The target is small ribosomal subunit protein uS15 from Bacteria, a mostly helical protein that binds ribosomal RNA in the small subunit. The sequence used here may be one domain of it.

Target sequence: MYLDAAKKQEIFEKYGKSNTDTGSAEAQIALFSYRISHLTEHLKLNRKDYSTERALTTLVGKRRALLNYLKNRDIERYRAIVKALGLRK

The site lies mainly on two helical stretches, Ser33 to Lys44 and Glu53 to Arg64. Arg47 sits in a loop between them, and the loop residues Gly86 to Lys89 add a further edge. Its chemistry is mixed. Ile36, Leu43, Leu56 and Val60 offer greasy surface, Lys44, Arg47, Arg63, Arg64, Arg88 and Lys89 carry positive charge, and Glu41 and Glu53 carry negative charge.

The binder is a 94-residue miniprotein that meets this site largely with its strands.

Starting binder sequence: EEEPYKQLGFDLGEDNYGVVIISPDGEAILILSVKDKGGRRRLFRVFFDKNDKESLKEARKELKEKIKEAKEEDEDFEEVEIDIDEIFEEIEEN

The two are predicted to dock like this:
Amino acid sequence: MYLDAAKKQEIFEKYGKSNTDTGSAEAQIALFSYRISHLTEHLKLNRKDYSTERALTTLVGKRRALLNYLKNRDIERYRAIVKALGLRK
Amino acid sequence: EEEPYKQLGFDLGEDNYGVVIISPDGEAILILSVKDKGGRRRLFRVFFDKNDKESLKEARKELKEKIKEAKEEDEDFEEVEIDIDEIFEEIEEN
């Protein structure tokens, strides 16, 4: 619990405008990317957890929507967050 | 200092997409999210080890078979074009 809250705060400080700004596209994209990695680790150990698989694909879809939104609004911010998070393609 | 998960995104046209998530140890998952003409979303999933060429070959074959079966079973899905070979070529390059 505390590690998850601290990680969320770290992400918002790094990618947001302030440590309380949860509305920036970059902060949300980064948070989704962190959660996706966490759920992937769970699925490696529990391959038949279809509920987690669904949650993972939902997060991927939400991140994709935000990435497309950012790409259409400000291509330079899009390129920056893609590079910063190591998102290929 | 920890290596992050690598995440490769694939834009498959319209509202179709794929993602590959590769763990630092090479264990990976590929998920495709594909919308048929009826608007229903189908998920295709394969696990593989990026460091094992046989595992990659089997994952490519398994995914092709799953998509082929979906096309044979669902007329609304038959017209969906997915270039699986290109996806795996990109995975192997990264």
């Amino acid at each position: 619990m505390y590690l998850d809250a601290a990680k969320k705060q770290e992400i918002f400080e790094k990618y947001g405008k302030s440590n309380t700004d949860t509305g920036s596209a970059e902060a949300q994209i980064a948070l989704f990317s962190y959660r996706i990695s966490h759920l992937t680790e769970h699925l490696k150990l529990n391959r038949k957890d279809y509920s987690t698989e669904r949650a993972l694909t939902t997060l991927v879809g939400k991140r994709r929507a935000l990435l497309n939104y950012l790409k259409n609004r400000d291509i330079e911010r899009y390129r920056a967050i893609v590079k910063a998070l190591g998102l290929r393609k | 200092e920890e290596e992050p998960y690598k995440q490769l995104g694939f834009d498959l046209g319209e509202d179709n997409y794929g993602v590959v998530i590769i763990s630092p140890d090479g264990e990976a998952i590929l998920i495709l999210s594909v919308k048929d003409k009826g608007g229903r979303r189908r998920l295709f999933r394969v696990f593989f080890d990026k460091n094992d060429k046989e595992s990659l070959k089997e994952a490519r074959k398994e995914l092709k078979e799953k998509i082929k079966e979906a096309k044979e079973e669902d007329e609304d899905f038959e017209e969906v074009e997915i270039d699986i070979d290109e996806i795996f070529e990109e995975i192997e390059e990264n």

In the starting model, binder Gln7 and Gly9 run along the target's Arg88, binder Ile21 rests against Ile36, Thr40 and Leu56, and binder Asp15, Asp25 and Glu27 pair with target lysines and arginines. Each trial below modifies the template, meaning the best design so far, and a substitution is kept only if the result is predicted to bind better. Structures and outcomes alike are computed, not measured, so experiments could disagree with them.

Trial 1 makes two substitutions in the binder: glutamate in place of Asn16, and tyrosine in place of Glu90. The doubly changed binder is predicted to be on par with the template, which stays as it is. Residue 16, on the second strand, only grazes the target's Arg64 before and after. Glu90, on the second helix, forms a salt bridge with the target's Lys89; Tyr90 gives that up and hydrogen-bonds to the backbone of Arg88 instead. Binder Tyr5 and Asn94 also each lose a contact. One plausible reading is that the new hydrogen bond offsets the lost charge pair.

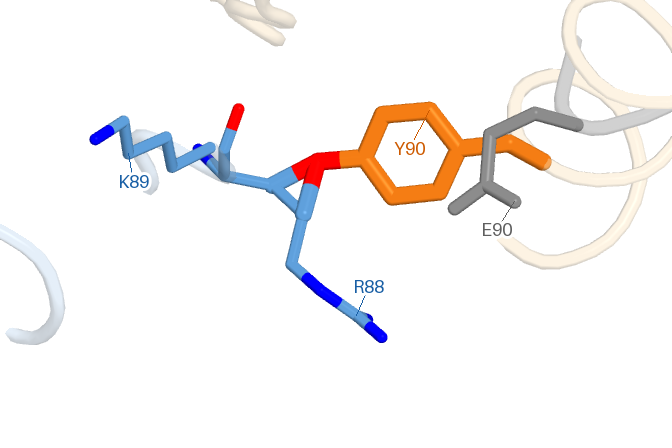
Tyrosine in place of binder Glu90, with the old side chain in gray, the new one in orange, and the target's Arg88 and Lys89 in blue. The close-ups each come from a single predicted structure, whose polar contacts are dashed; the discussion ignores those that don't recur across predictions.

Trial 2 places leucine in place of Arg45, on the binder's fourth strand. When it is introduced into the template, predicted binding to the target improves, and the leucine is carried forward. Arg45 makes a salt bridge with the target's Glu53 and a hydrogen bond to the backbone of Arg47. Leu45 keeps only its packing against Glu53, while binder Ile29 now reaches Thr40 and Leu43. Three contacts elsewhere disappear, so the gain is not a matter of counting. Perhaps a greasy side chain suits this spot better than a positive one so close to the target's own Arg47.

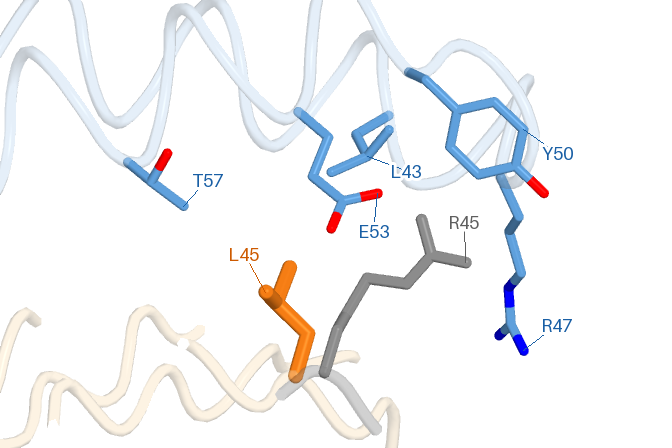
Leucine in place of binder Arg45, shown with the target's Leu43, Arg47, Tyr50, Glu53 and Thr57.

Trial 3 puts serine in place of Ile29, on the binder's third strand. After this substitution, the binder is predicted to hold the target far more loosely than the template does, so isoleucine stays. In the template, Ile29 lies against the target's Thr40 and Leu43. With serine, the model does not settle on a placement that can be trusted, so its new contacts cannot be read. The likely cause is the loss of greasy bulk, since serine is small and polar.

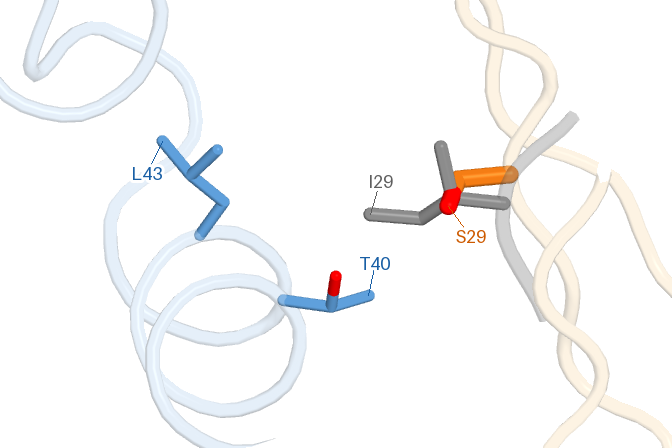
Serine in place of binder Ile29, shown with the target's Thr40 and Leu43.

Trial 4 tests glutamine in place of Tyr5, in a loop near the start of the binder. The binder bearing it is predicted to stick to the target as well as the template does, and the template is unchanged. Tyr5 rests its ring against the target's Ser37 and Thr40. Gln5 loses Thr40 but stays against Ser37, hydrogen-bonds to Ser37 and its backbone, and also hydrogen-bonds to Glu41. Binder Ser23 gains a hydrogen bond to Glu41 as well. Polar contacts may simply be replacing aromatic ones here, with little net change.

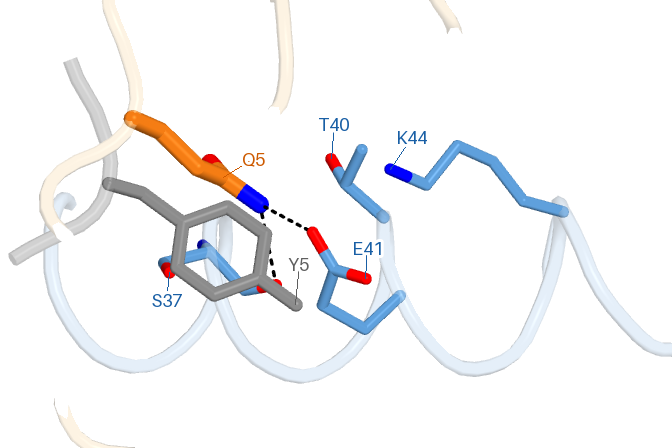
Glutamine in place of binder Tyr5, shown with the target's Ser37, Thr40, Glu41 and Lys44.

Trial 5 combines two substitutions on the binder's second strand: glutamate in place of Val19 and leucine in place of Ile21. Benchmarked against the template, this variant is predicted to rank lower for binding, and neither change is kept. Glu19 still lies against the target's Val60 and adds a salt bridge with Arg63. Leu21 keeps its predecessor's contacts with Ile36 and Thr40. The only listed loss is binder Ser23's packing against Lys44. These contacts do not account for the decline, and the trial cannot say which substitution is responsible. One possibility is that a charged side chain is a poor fit beside greasy Val60.

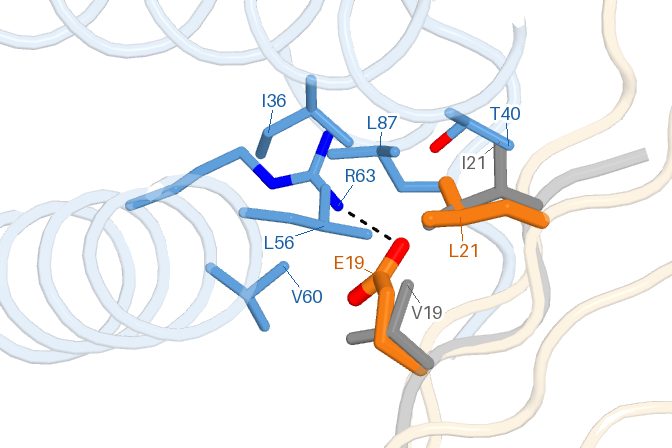
Glutamate in place of binder Val19 and leucine in place of binder Ile21, shown with the target's Ile36, Thr40, Leu56, Val60, Arg63 and Leu87.

Trial 6 introduces serine in place of Leu8, on the binder's first strand. With it in place, predicted binding stays level, and the template keeps its leucine. Both side chains rest against the target's Arg88, although binder Glu90 loses its salt bridge with Lys89. The inference is that this position, on its own, does not depend much on greasy bulk.

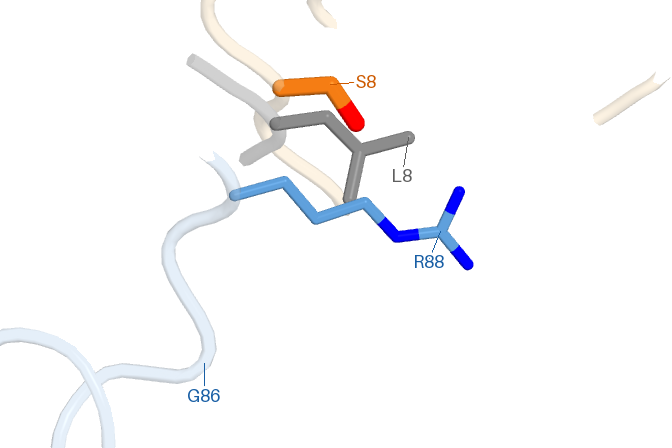
Serine in place of binder Leu8, shown with the target's Gly86 and Arg88.

Trial 7 swaps in phenylalanine in place of Tyr17, on the binder's second strand. The result is predicted to be a poorer binder than the template, so tyrosine remains. The contacts point the other way: Tyr17 packs against the target's Arg64, whereas Phe17 packs against Val60, Gly61 and Arg64, and binder Gln7 gains a backbone pairing with Gly86. The two side chains differ only by a hydroxyl group, so that polar group may matter, but the template model shows no hydrogen bond from it to the target.

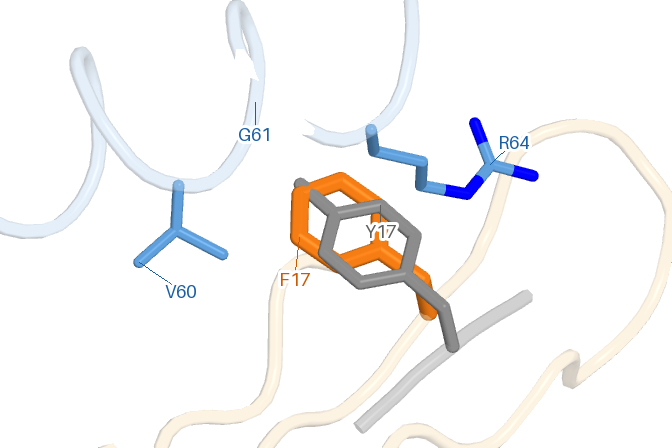
Phenylalanine in place of binder Tyr17, shown with the target's Val60, Gly61 and Arg64.

Trial 8 introduces tryptophan in place of Phe47, on the binder's fourth strand. When this goes into the template, predicted binding to the target improves, and tryptophan is carried forward. Phe47 covers the target's Leu43 and Arg47; Trp47 covers both and also Lys44. Around it, binder Glu27 trades a salt bridge with Lys44 for one with Arg47, Leu45 reaches Thr57 and Tyr5 reaches Lys44, while Ile29 gives up Thr40 and Leu43. The larger aromatic surface probably helps, since it can cover greasy and positively charged neighbors together.

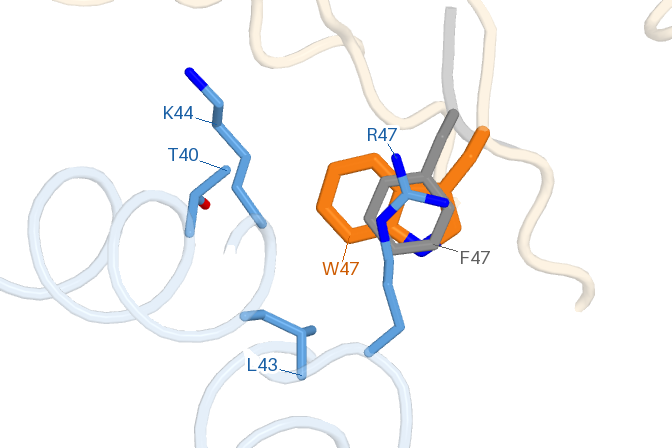
Tryptophan in place of binder Phe47, shown with the target's Thr40, Leu43, Lys44 and Arg47.

Trial 9 pairs isoleucine in place of Leu8 with glutamine in place of Asn94, in the loop at the binder's end. After both substitutions, the binder is predicted to hold on to the target more tightly than the template does, and both are carried forward. Ile8 makes less of the target's Arg88 than Leu8 does. Asn94 only brushes Arg88, but the longer Gln94 hydrogen-bonds to it, and binder Gln7 now packs against Ile36. The added reach of glutamine is a reasonable explanation, though the two changes are never separated.

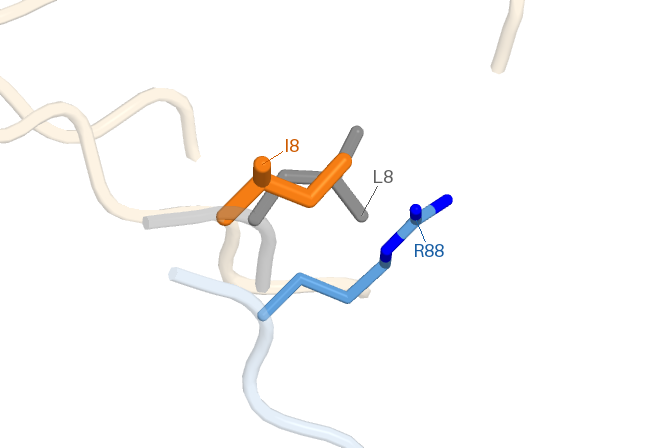
Isoleucine in place of binder Leu8, shown with the target's Arg88.

Trial 10 makes two substitutions on the second strand: alanine in place of Gly18 and valine in place of Ile21. The binder bearing them is predicted to stick to the target as well as the template does, and the template stands. Residue 18 has no lasting contact with the target in either form. Ile21 touches the target's Ile36 and Thr40, while the shorter Val21 keeps only Thr40; binder Ile31 also loses Thr57. Valine is still greasy, which may be why the loss costs so little.

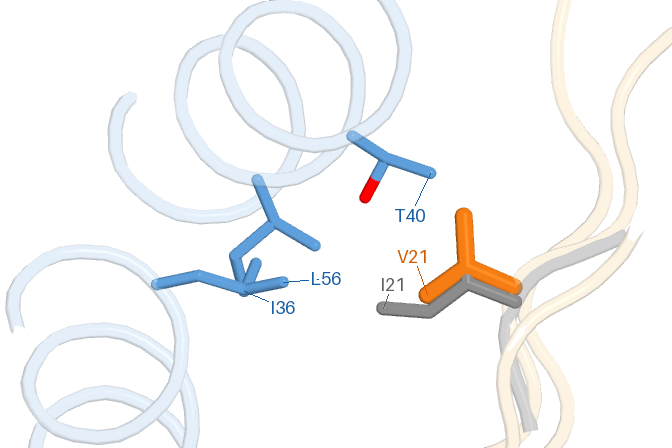
Valine in place of binder Ile21, shown with the target's Ile36, Thr40 and Leu56.

Trial 11 puts alanine in place of Tyr5. Benchmarked against the template, this variant is predicted to rank equally for binding, and tyrosine is retained. Tyr5 lies against the target's Ser37, Thr40 and Glu41. Ala5 drops that packing, and its backbone hydrogen-bonds to Ser37. Elsewhere, binder Ser23 gains a hydrogen bond to Glu41 and Gln7 loses one to Ser37. The side chain at this position appears to contribute little overall.

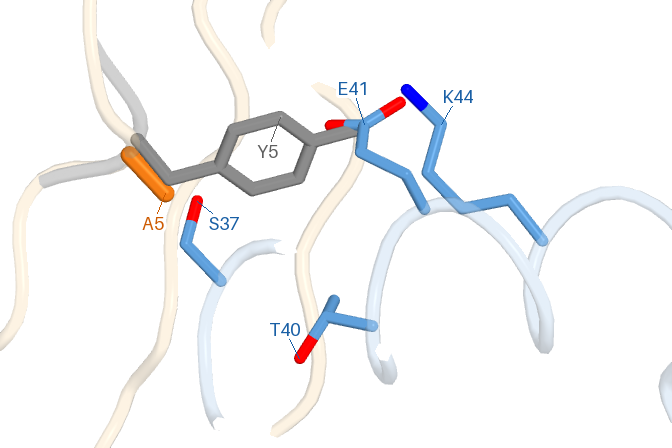
Alanine in place of binder Tyr5, shown with the target's Ser37, Thr40, Glu41 and Lys44.

Trial 12 places tyrosine in place of Trp47. With it in place, predicted binding falls, and tryptophan stays. Trp47 spans the target's Thr40, Leu43, Lys44 and Arg47. Tyr47 keeps only Arg47 from that group and turns to Glu53, which it packs against and hydrogen-bonds. Binder Ile29 regains Thr40 and Leu43, but Glu27 loses its salt bridge with Arg47 and Leu45 loses Thr57. The smaller ring probably cannot cover as much of this surface, and one new hydrogen bond does not make up for it.

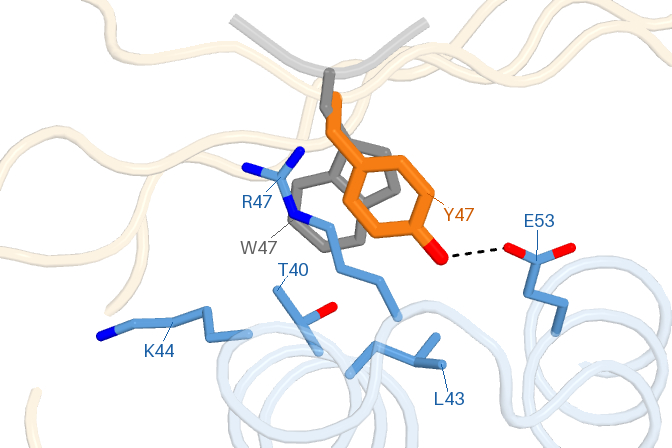
Tyrosine in place of binder Trp47, shown with the target's Thr40, Leu43, Lys44, Arg47 and Glu53.

Trial 13 tries aspartate in place of Glu1, in the loop at the very start of the binder. It is likely on par with the template, according to the prediction, and the template does not change. Neither side chain makes a lasting contact with the target, and both carry the same negative charge, so a level result is unsurprising.

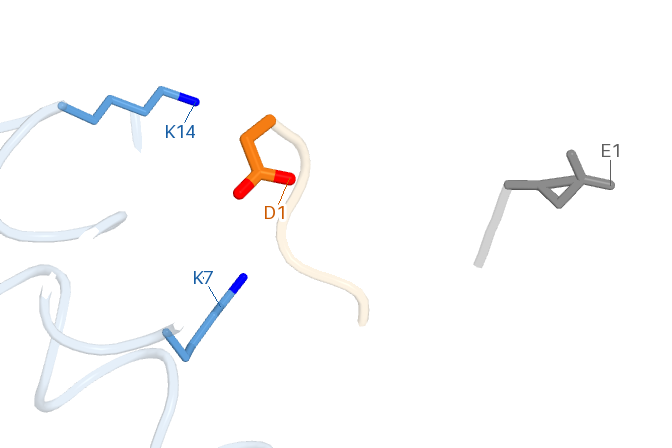
Aspartate in place of binder Glu1, with the old binder laid onto the new pose and the target's Lys7 and Lys14 shown.

Trial 14 introduces alanine in place of Gly9, on the first strand. When it enters the template, predicted binding to the target holds steady, and glycine stays. Gly9 pairs backbone to backbone with the target's Arg88; Ala9 makes the same kind of bond with Leu87. The extra methyl group is small, which may be why the edge can adjust to it.

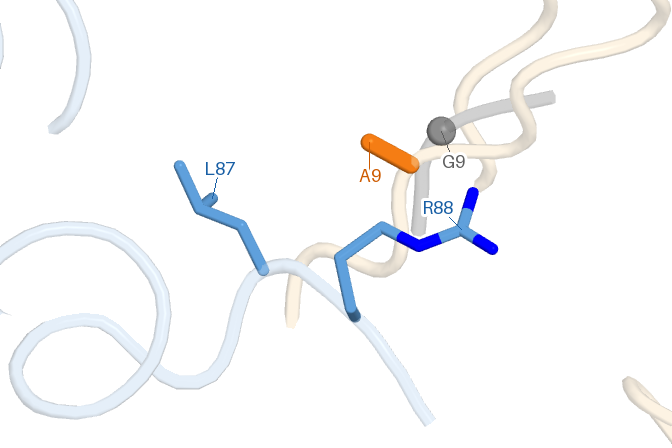
Alanine in place of binder Gly9, shown with the target's Leu87 and Arg88.

Trial 15 places leucine in place of Ile29. After this substitution, the binder is predicted to hold the target about as tightly as the template does, and isoleucine stays. Ile29 has only a faint contact with the target's Thr40, and Leu29 an equally faint one with Leu56. The two side chains are similar in size and greasiness, which fits the level result.

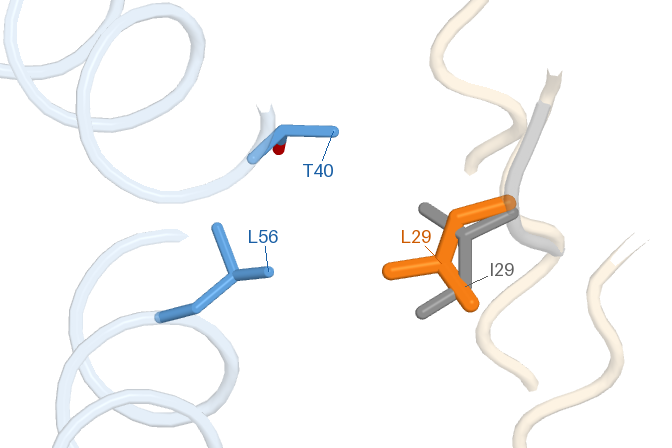
Leucine in place of binder Ile29, shown with the target's Thr40 and Leu56.

Trial 16 puts leucine in place of Asp15, in a loop of the binder. The binder bearing it is predicted to stick to the target as well as the template does, and aspartate is kept. Asp15 forms a salt bridge with the target's Arg64, and Leu15 makes no lasting contact. Binder Asp11, however, now forms a salt bridge with Arg64, so a nearby negative charge may be standing in for the missing one.

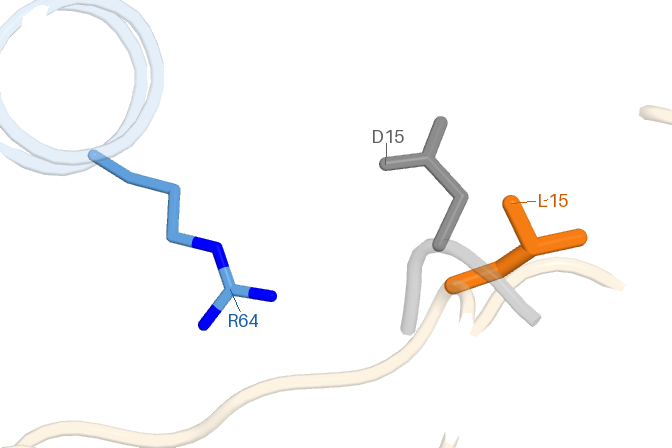
Leucine in place of binder Asp15, shown with the target's Arg64.

The best design overall is therefore the template from trial 9, with Ile8, Leu45, Trp47 and Gln94. It is predicted to bind far better than the starting design.

Final binder sequence: EEEPYKQIGFDLGEDNYGVVIISPDGEAILILSVKDKGGRRRLFLVWFDKNDKESLKEARKELKEKIKEAKEEDEDFEEVEIDIDEIFEEIEEQ

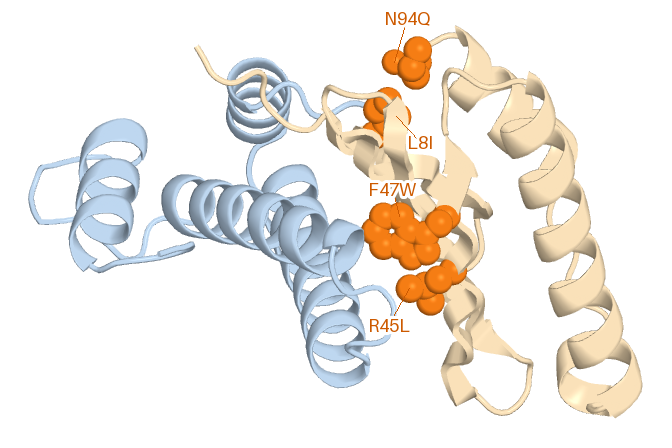
The whole final complex, with the target in pale blue, the binder in pale orange, and the side chains that differ from the start as orange spheres.

What this target wants, as far as the predictions go, is a broad aromatic side chain at binder position 47, over Thr40, Leu43, Lys44 and Arg47. Tryptophan is favored there over both phenylalanine and tyrosine. Beside it, position 45 favors leucine over arginine. Position 29 needs greasy bulk: isoleucine and leucine are predicted to be equivalent, while serine is strongly disfavored. Position 17 favors tyrosine over phenylalanine, for reasons the contacts leave open.

Around this core, negative charge suits the target's basic residues. Asp25 pairs with Lys44 and Glu27 with Arg47, although neither is tested by substitution. The charge facing Arg64 seems able to come from either Asp15 or Asp11. At the far edge, Gln94 reaches Arg88 and may help, but it arrives together with Ile8, so the credit stays shared.

Other positions are forgiving. Position 5 accepts tyrosine, glutamine or alanine, and position 9 accepts glycine or alanine. Position 21 appears to tolerate valine, tested alongside a change at position 18. The predictions advise against small polar side chains at position 29 and smaller rings at position 47. They also urge caution about pairing glutamate at position 19 with leucine at position 21, since either could be at fault. New contacts alone are a weak guide: several variants gain them without any predicted improvement in binding.